# Nanobody mutations against a Thermotogaceae single-stranded DNA-binding protein

Target, the single-stranded DNA-binding protein from Thermotogaceae: MPYFNRVILVGRITRDPETRYTTSGRMVATFNLAVNRPPRPDAEEVTDFIRIVTFGKLAEFAKMYLKKGQLILVEGELRLQRWQARDGTTRTTAEIWARDIRFLERKSVSETVEPEFEEEEETEFAESESQIENSDEDIFDDFWRESENPDEPPF

Starting nanobody, numbered sequentially along the chain: QVQLVESGGGLVQAGGSLRLSCAASRSLARFDLVGWYRQAPGKQRELVADIALNGRTNYADSVKGRFTIARDNAKNTAYLQMNSLKPEDTAVYYCNAALGLSLSNELWGQGTQVTVSS

Co-folded model of the target and the binder:
């Protein structure tokens, strides 16, 4: 059965990525991307806020290098996550499972890099809830393996 | 084709300093991530430090506070300043540059030897 699923977005990160760990210790990092619709002269500006999910090594890099306000390109796949609310209704959440991320802006003063991020990052990881959603581990591994260059070895 | 050439390695006494350079043959500013890895004999290659195009840096725990990474996109060169060197820092140091944070498209230099004597 043929299939194809790819989304490419350009937008700004609305908040620093939030991180969590699976029970196997694999990192998941999430953030929202603010994506502007094309401007229209007779309408107010519209911005879509799109949930971006990163896994494994890409999640580690997202945590280390992404921050609020940065303009990035995200390439990934659309996932509709179905879940059951307490009232018994089925709910659907749309998210983009990222395959790669590119920076679209350079730092204008490249030699004035502040090191504050490293101290906070270590503290937050020691305190994060790292043992949630056991059932996601196999899905994470399959997604990551299949969606990266299938003609190349993983490493 | 872009090539990365490392220089600045050598022999130094413990407590000393070295500055490694990585010269790119073409624009270094195209790479989302530029960094240094090292490999000691019989060990696996490990990340030492890297710097993203947006200026954020990351360091291995073993080198934090001693090593500083910088990139000078105007000179197509990345630098690793290594201070307070220890014998445990002895390794071949490799420059790396990547398009995209997935590291699916990256270049490697040939490496430069750093030896720290007691």
């Amino acid at each position: 059965m043929p299939y194809f699923n790819r989304v490419i977005l350009v937008g700004r990160i609305t908040r620093d990525p939030e991180t969590r760990y699976t029970t196997s210790g694999r990192m998941v990092a999430t953030f929202n991307l603010a994506v502007n619709r094309p401007p229209r002269p007779d309408a107010e500006e519209v911005t879509d806020f799109i949930r971006i999910v990163t896994f494994g090594k890409l999640a580690e890099f997202a945590k280390m290098y992404l921050k609020k306000g940065q303009l990035i390109l995200v390439e990934g796949e659309l996932r509709l996550q179905r879940w059951q609310a307490r009232d018994g209704t089925t709910r659907t959440t749309a998210e983009i499972w990222a395959r790669d991320i590119r920076f679209l802006e350079r730092k204008s003063v490249s030699e004035t890099v502040e090191p504050e991020f490293e101290e906070e990052e270590e503290t937050e990881f020691a305190e994060s809830e790292s043992q949630i959603e056991n059932s996601d581990e196999d899905i994470f591994d399959d997604f990551w393996r299949e969606s990266e260059n299938p003609d190349e070895p993983p490493f | 084709q872009v090539q990365l050439v490392e220089s600045g390695g050598g022999l130094v006494q413990a407590g000393g300093s070295l500055r490694l350079s990585c010269a790119a043959s073409r624009s270094l500013a195209r790479f989302d991530l530029v960094g240094w890895y090292r490999q000691a004999p019989g060990k696996q290659r490990e990340l030492v430090a890297d710097i993203a195009l947006n200026g954020r840096t990351n360091y291995a725990d073993s080198v934090k506070g001693r090593f500083t990474i910088a990139r000078d996109n105007a000179k197509n060169t990345a630098y690793l300043q290594m201070n307070s060197l220890k014998p445990e820092d002895t390794a071949v140091y490799y420059c790396n540059a990547a398009l995209g944070l997935s590291l699916s498209n990256e270049l490697w230099g040939q490496g430069t030897q750093v030896t720290v004597s007691s």

All structures and binding outcomes here were predicted, with no experimental measurements behind them.

## Aspartate 32 to glutamine, glycine 100 to aspartate

In the binder's CDR1, Asp32 formed a salt bridge with target Arg102 and a hydrogen bond to the target's Phe103 backbone. Gly100, in CDR3, grazed target residues 100 to 102.

The predicted effect on binding was strongly unfavorable, and the starting design remained the incumbent. No reliable pose emerged. Placing a carboxylate beside target Asp100 may have caused repulsion, though the mutations were not tested separately.

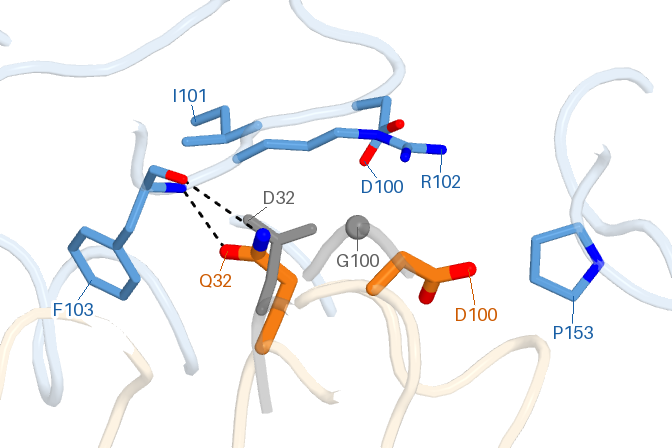
Aspartate 32 to glutamine and glycine 100 to aspartate near target Asp100, Arg102 and Phe103, with old side chains gray, new ones orange and target residues blue. Only one of the repeated predictions is pictured each time, with dashes for its possible hydrogen bonds; a bond that most other predictions lack is treated as absent in the text.

## Alanine 29 to aspartate, leucine 99 to glutamate

Binder Ala29 (CDR1) rested against target Arg106, and Leu99 (CDR3) against target Arg102.

The model indicated improved binding, and this candidate became the incumbent. Asp29 made a salt bridge with Arg106, while Glu99 only brushed Arg102. Binder Leu101 also reached target Leu66. Adding negative charge near two arginines plausibly helped.

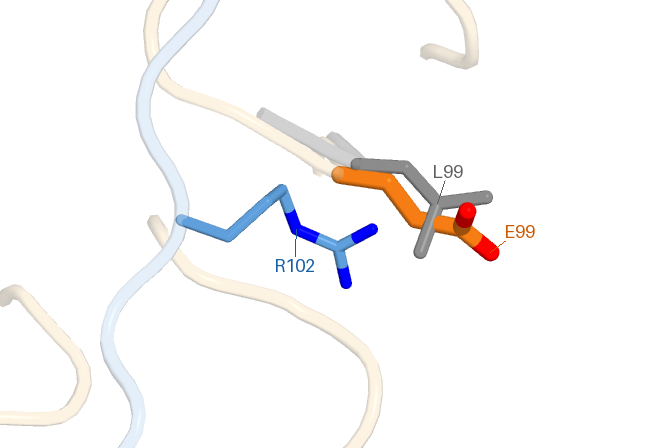
Leucine 99 to glutamate beside target Arg102.

## Alanine 52 to leucine, glycine 100 to serine, serine 104 to glutamate

Binder Ala52 (CDR2) lay against target Tyr65 and Phe103. In CDR3, Gly100 and Ser104 both skimmed target Asp100.

Predicted binding went sharply downward, so the incumbent stayed. The candidate could not be placed with confidence, leaving crowding or charge repulsion as possible but unconfirmed causes.

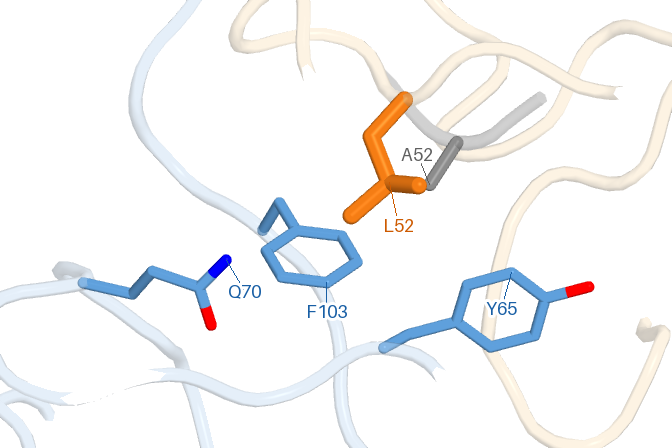
Alanine 52 to leucine near target Tyr65, Gln70 and Phe103.

## Threonine 57 to alanine, glycine 100 to serine, leucine 103 to phenylalanine

Binder Thr57 (CDR2) lightly touched target Tyr65, Gly100 grazed the strand carrying target Asp100, and Leu103 (CDR3) leaned on target Phe61.

Versus the incumbent, this candidate was probably the weaker binder, and it was dropped. Ala57 made no lasting contact, Ser100 hydrogen-bonded to target Asp100, and the new phenylalanine still met Phe61. However, the pose moved, breaking binder Asp32's salt bridge and backbone hydrogen bonds from binder Arg30 and Leu101. Those losses may have outweighed the gains.

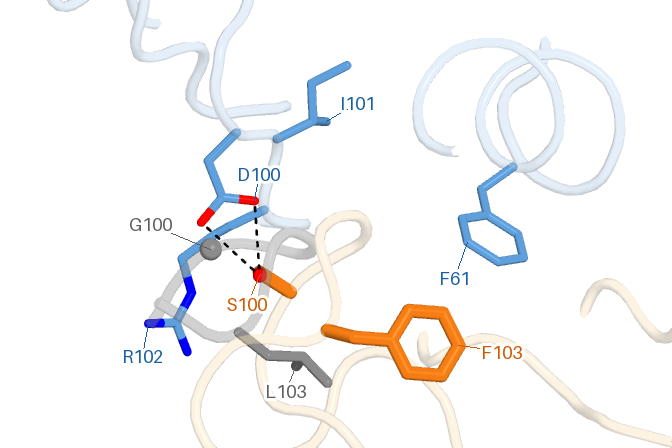
Glycine 100 to serine and leucine 103 to phenylalanine near target Phe61, Asp100 and Arg102.

## Alanine 52 to leucine, glycine 100 to serine

Binder Ala52 contacted target Tyr65 and Phe103, while Gly100 sat at the edge of target residues 100 to 102.

The computed effect was highly unfavorable for binding, and the incumbent was kept. No dependable pose was found, so the earlier setback with this pair had not required serine 104 to glutamate.

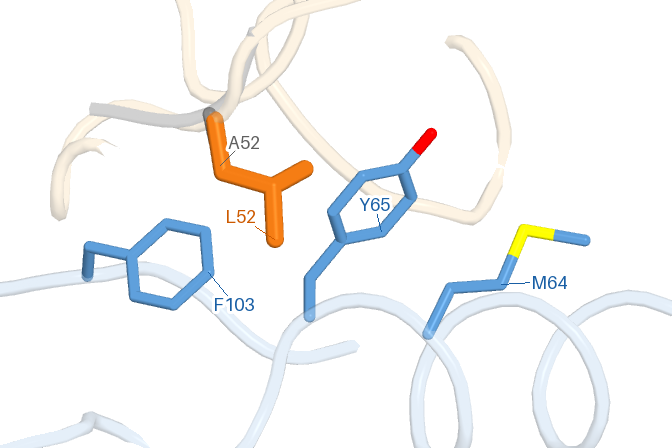
Alanine 52 to leucine, laid onto the earlier design's pose, near target Met64, Tyr65 and Phe103.

## Glycine 100 to serine, leucine 103 to phenylalanine

Binder Gly100 made only glancing contacts around target Asp100, and Leu103 touched Phe61 on the target's helix.

The model reported severely impaired binding, leaving the incumbent in place. The pair had yielded a pose when accompanied by threonine 57 to alanine, but gave no convincing one here. The contacts did not explain the difference.

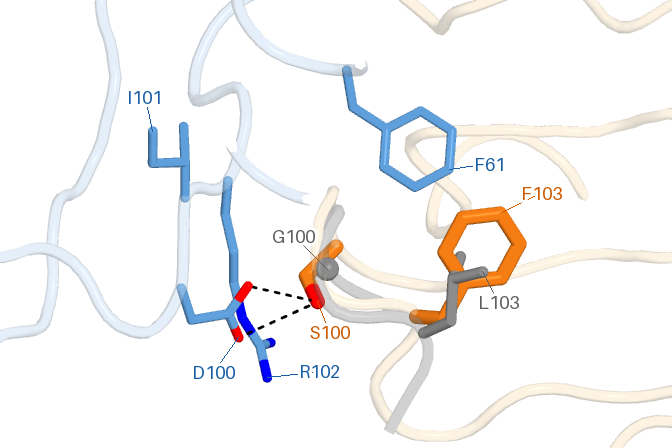
Glycine 100 to serine and leucine 103 to phenylalanine beside target Phe61, Asp100, Ile101 and Arg102.

## Arginine 56 to glutamate, leucine 101 to arginine

Binder Arg56 (CDR2) hydrogen-bonded to the target's Met64 backbone and lay against Tyr65 and the like-charged Lys67. Binder Leu101 (CDR3) nestled among target Phe61, Leu66, Ile101 and Phe103.

The predicted direction for binding was steeply downward, and the candidate was discarded. Its pose was uncertain. Putting a charge into that hydrophobic cluster was a likely cost, although Glu56 may have contributed.

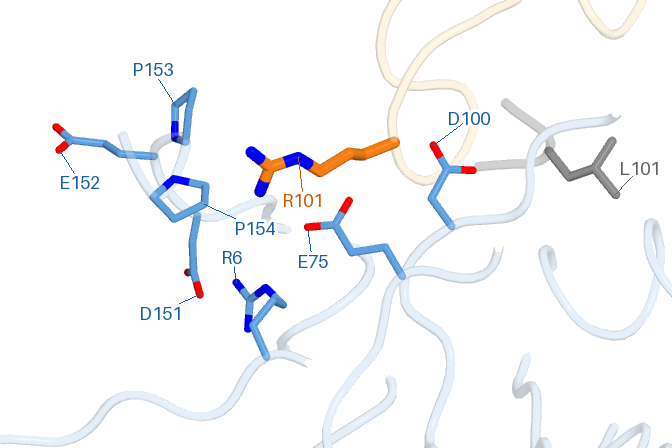
Leucine 101 to arginine, laid onto the earlier design's pose, near target Arg6, Glu75, Asp100 and residues 151 to 154.

## Aspartate 32 to asparagine, alanine 52 to glycine, serine 104 to glycine

Binder Asp32 paired with target Arg102, Ala52 met target Tyr65 and Phe103, and Ser104 brushed target Asp100.

This candidate was expected to bind far more weakly than the incumbent, which was retained. No trustworthy pose resulted. The glycines may have removed packing and loosened their loops, while asparagine gave up a charge.

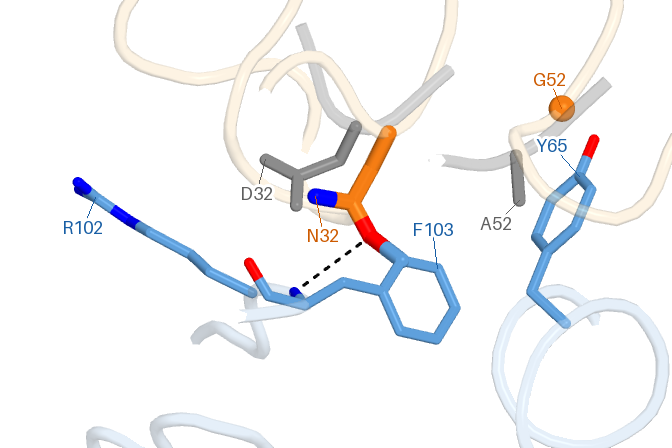
Aspartate 32 to asparagine and alanine 52 to glycine near target Tyr65, Arg102 and Phe103.

## Aspartate 32 to serine, alanine 52 to leucine

Binder Asp32 engaged target Arg102 and the target's Phe103 backbone. Binder Ala52 offered only a methyl group to target Tyr65 and Phe103.

The predicted effect was favorable for binding, making this the new incumbent. Ser32 kept the backbone hydrogen bond, and binder Glu99 took over the salt bridge to Arg102. Leu52 lay against both aromatic rings, and binder Leu101 gained contact with Tyr65, although binder Arg30 and Asn54 lost hydrogen bonds. Fuller hydrophobic packing probably helped. Leu52 had previously appeared alongside Asp32 and Ser100, so its value seemed to depend on its neighbors.

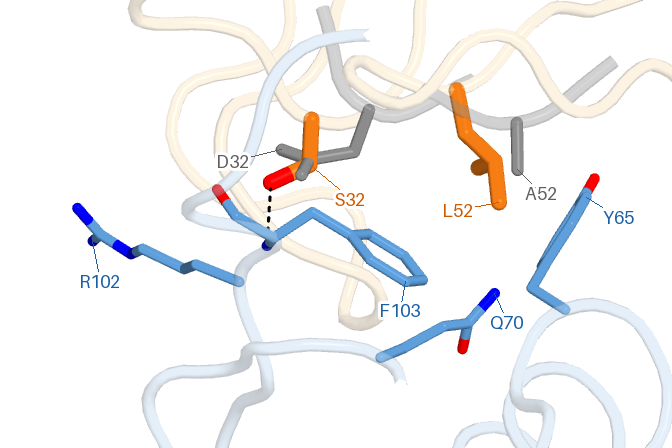
Aspartate 32 to serine and alanine 52 to leucine near target Tyr65, Gln70, Arg102 and Phe103.

## Glycine 100 to serine, leucine 103 to phenylalanine, serine 104 to glutamate

Binder Gly100 still hardly met the target, Leu103 contacted target Phe61, and Ser104 now hydrogen-bonded to target Asp100.

The model showed improved binding, and all three mutations entered the incumbent. In a shifted pose, Ser100 hydrogen-bonded to target Asp100 and touched Arg102, the new phenylalanine rested on Phe61, and Glu104 had no persistent contact. Binder Leu101 lost a backbone hydrogen bond, but Arg56 no longer held its charge near target Lys67. Each mutation had featured in an earlier setback, suggesting that this combination, or the presence of Ser32 and Leu52, mattered.

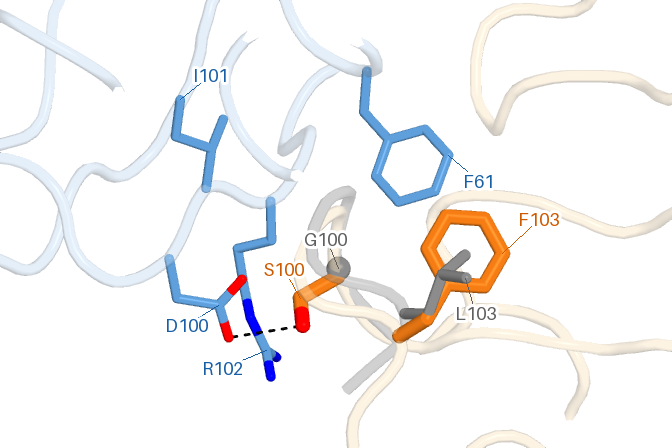
Glycine 100 to serine and leucine 103 to phenylalanine near target Phe61, Asp100 and Arg102, with the old binder laid onto the new pose.

## Serine 27 to isoleucine, serine 32 to threonine, phenylalanine 103 to leucine

Binder Ser27 (CDR1) had no regular partner, Ser32 hydrogen-bonded to the target's Phe103 backbone, and the binder's own Phe103 touched target Phe61.

Computed binding moved far downward, and the incumbent stood. Ile27 stayed clear of the target, while Thr32 and Leu103 preserved their predecessors' contacts. The pose changed, however: binder Leu101 lost target Phe103, and binder Arg56 and Glu104 approached the like charges of target Lys67 and Asp100, respectively. These indirect changes may account for the drop.

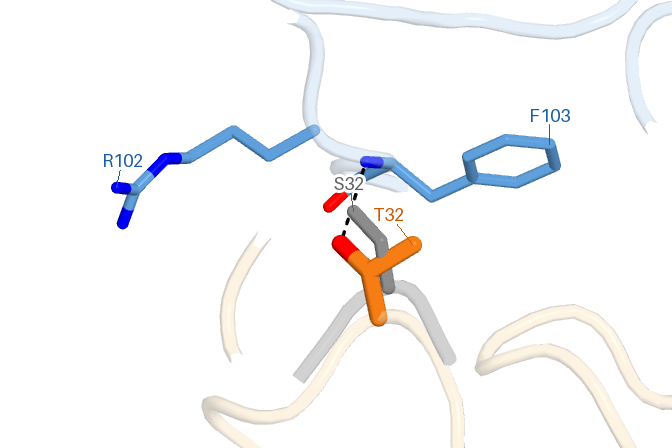
Serine 32 to threonine beside target Arg102 and Phe103.

## Serine 32 to phenylalanine, asparagine 54 to tryptophan

Binder Ser32 sat against target Phe103, and Asn54 (CDR2) shared a backbone hydrogen bond with target Glu105.

Against the incumbent, this was probably a much weaker binder, and it was rejected. No credible pose was obtained. Two bulky rings may have left too little room for these close backbone contacts.

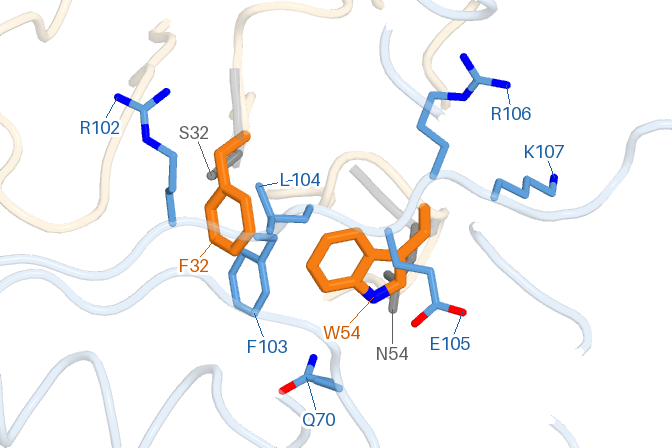
Asparagine 54 to tryptophan and serine 32 to phenylalanine, laid onto the earlier design's pose, near target Gln70 and residues 102 to 107.

## Arginine 26 to serine, serine 100 to arginine

Binder Arg26 (CDR1) made no consistent contact, while Ser100 hydrogen-bonded to target Asp100 and touched Arg102.

The modelled effect on binding was very unfavorable, so neither mutation was kept. Ser26 remained unengaged. Arg100 formed salt bridges with target Glu75 and Asp100, but lay near the positive Arg102. The binder repositioned, and its Ser32 lost target Phe103 altogether. The new salt bridges apparently did not compensate for that disruption.

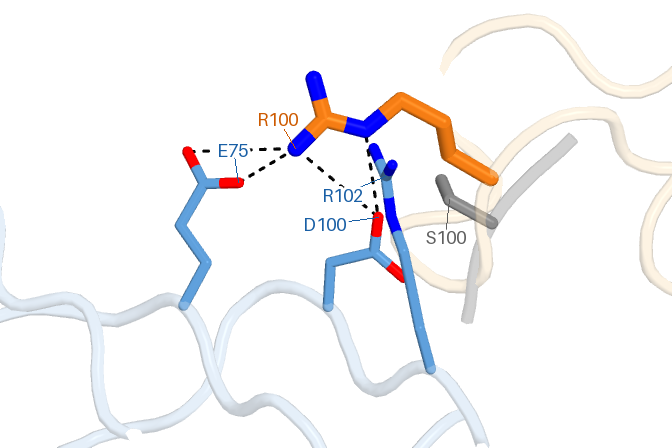
Serine 100 to arginine near target Glu75, Asp100 and Arg102, with the old binder laid onto the new pose.

## Leucine 33 to phenylalanine, leucine 53 to glutamine, serine 102 to histidine

Binder Leu33 (CDR1) touched target Tyr65. Leu53 (CDR2) ran along target residues 103 to 106 and made a backbone hydrogen bond with Lys107. Binder Ser102 (CDR3) hydrogen-bonded to target Asp100.

The model indicated greatly impaired binding, and the incumbent was unchanged. Without a reliable pose, added bulk at 33 and 102 could not be distinguished from added polarity at 53 as the cause.

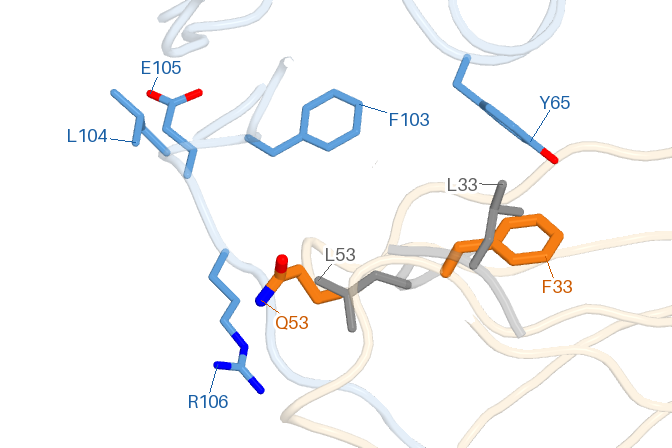
Leucine 53 to glutamine and leucine 33 to phenylalanine near target Tyr65 and residues 103 to 106.

## Leucine 53 to methionine, glutamate 99 to methionine

Binder Leu53 covered target residues 103 to 106, and Glu99 formed a salt bridge with target Arg102.

Predicted binding moved in neither direction to any real extent, and the incumbent was retained. Met53 reproduced leucine's contacts, as suited a similarly hydrophobic residue, while Met99 merely grazed Arg102. The salt bridge seemed dispensable here, unless Met53 offset its loss.

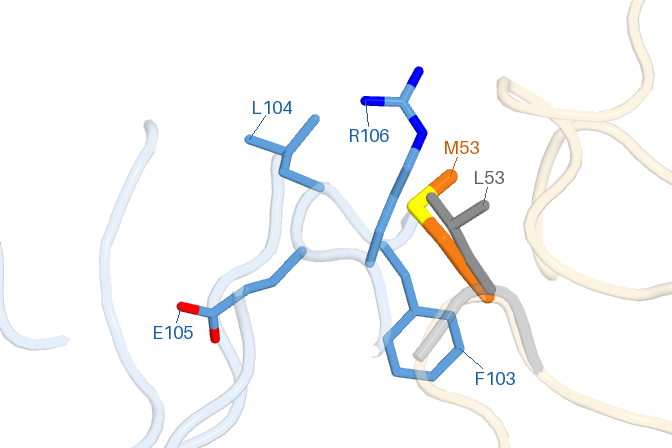
Leucine 53 to methionine beside target Phe103, Leu104, Glu105 and Arg106.

## Serine 27 to tryptophan, leucine 52 to tyrosine

Binder Ser27 stood apart from the target, and Leu52 lay against target Tyr65 and Phe103.

Compared with the incumbent, this candidate was probably a far weaker binder, and it was set aside. Trp27 found no stable partner. Tyr52 kept both aromatic contacts and hydrogen-bonded to the Tyr65 backbone, but binder Arg56 lost its own bond there, and Ser102 lost packing against target Asp100. The larger ring may have forced the accompanying shift in pose.

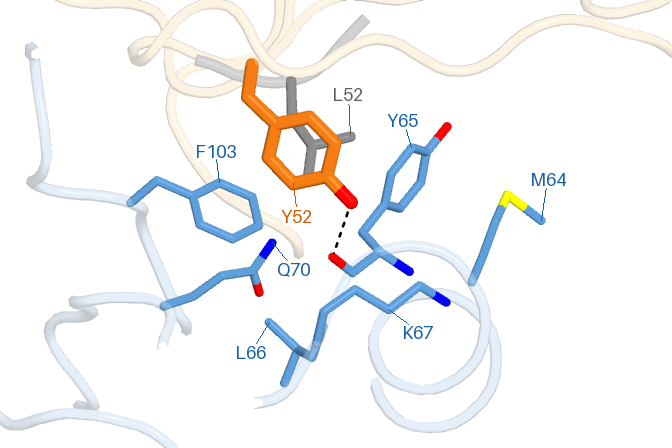
Leucine 52 to tyrosine near target Tyr65, Lys67, Gln70 and Phe103.

## The final design

The best design carried Asp29, Ser32, Leu52, Glu99, Ser100, Phe103 and Glu104. It was predicted to bind far better than the start, with moderate confidence in its interface.

Final sequence: QVQLVESGGGLVQAGGSLRLSCAASRSLDRFSLVGWYRQAPGKQRELVADILLNGRTNYADSVKGRFTIARDNAKNTAYLQMNSLKPEDTAVYYCNAAESLSFENELWGQGTQVTVSS

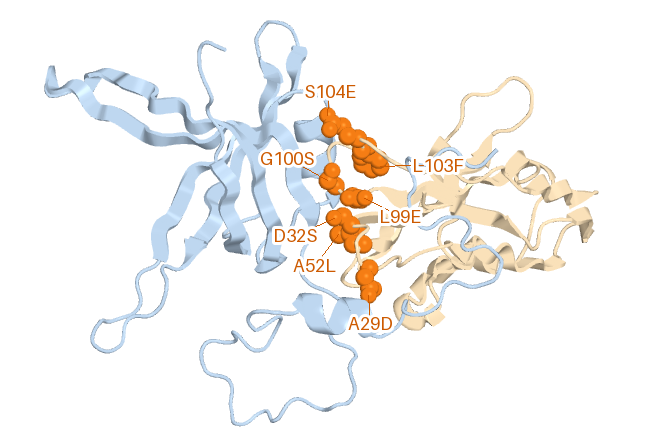
The final complex, with the target pale blue, the binder pale orange and side chains that differ from the start as orange spheres.

## What the predictions favored

The predictions favored hydrophobic side chains over target Phe61, Tyr65, Leu66, Ile101 and Phe103. Binder Leu101 touched all five, supported by Leu33, Leu52 and Phe103, while leucine or methionine at 53 covered target residues 103 to 106. Binder Asp50 and Arg56 added hydrogen bonds to Tyr65.

Along the target's strand, small polar residues were favored: binder Ser32 at the Phe103 backbone, and Ser100 and Ser102 at Asp100. Acidic residues at binder positions 29 and 99 helped as a pair, although Asp29 was not among the final contacts and Glu99 appeared replaceable.

The predictions argued against charge at binder positions 100 and 101 and large rings at 32, 33, 52 and 54, though these were tested only in combinations. Context mattered throughout: Leu52 and Ser100 each appeared in several setbacks before joining the best design.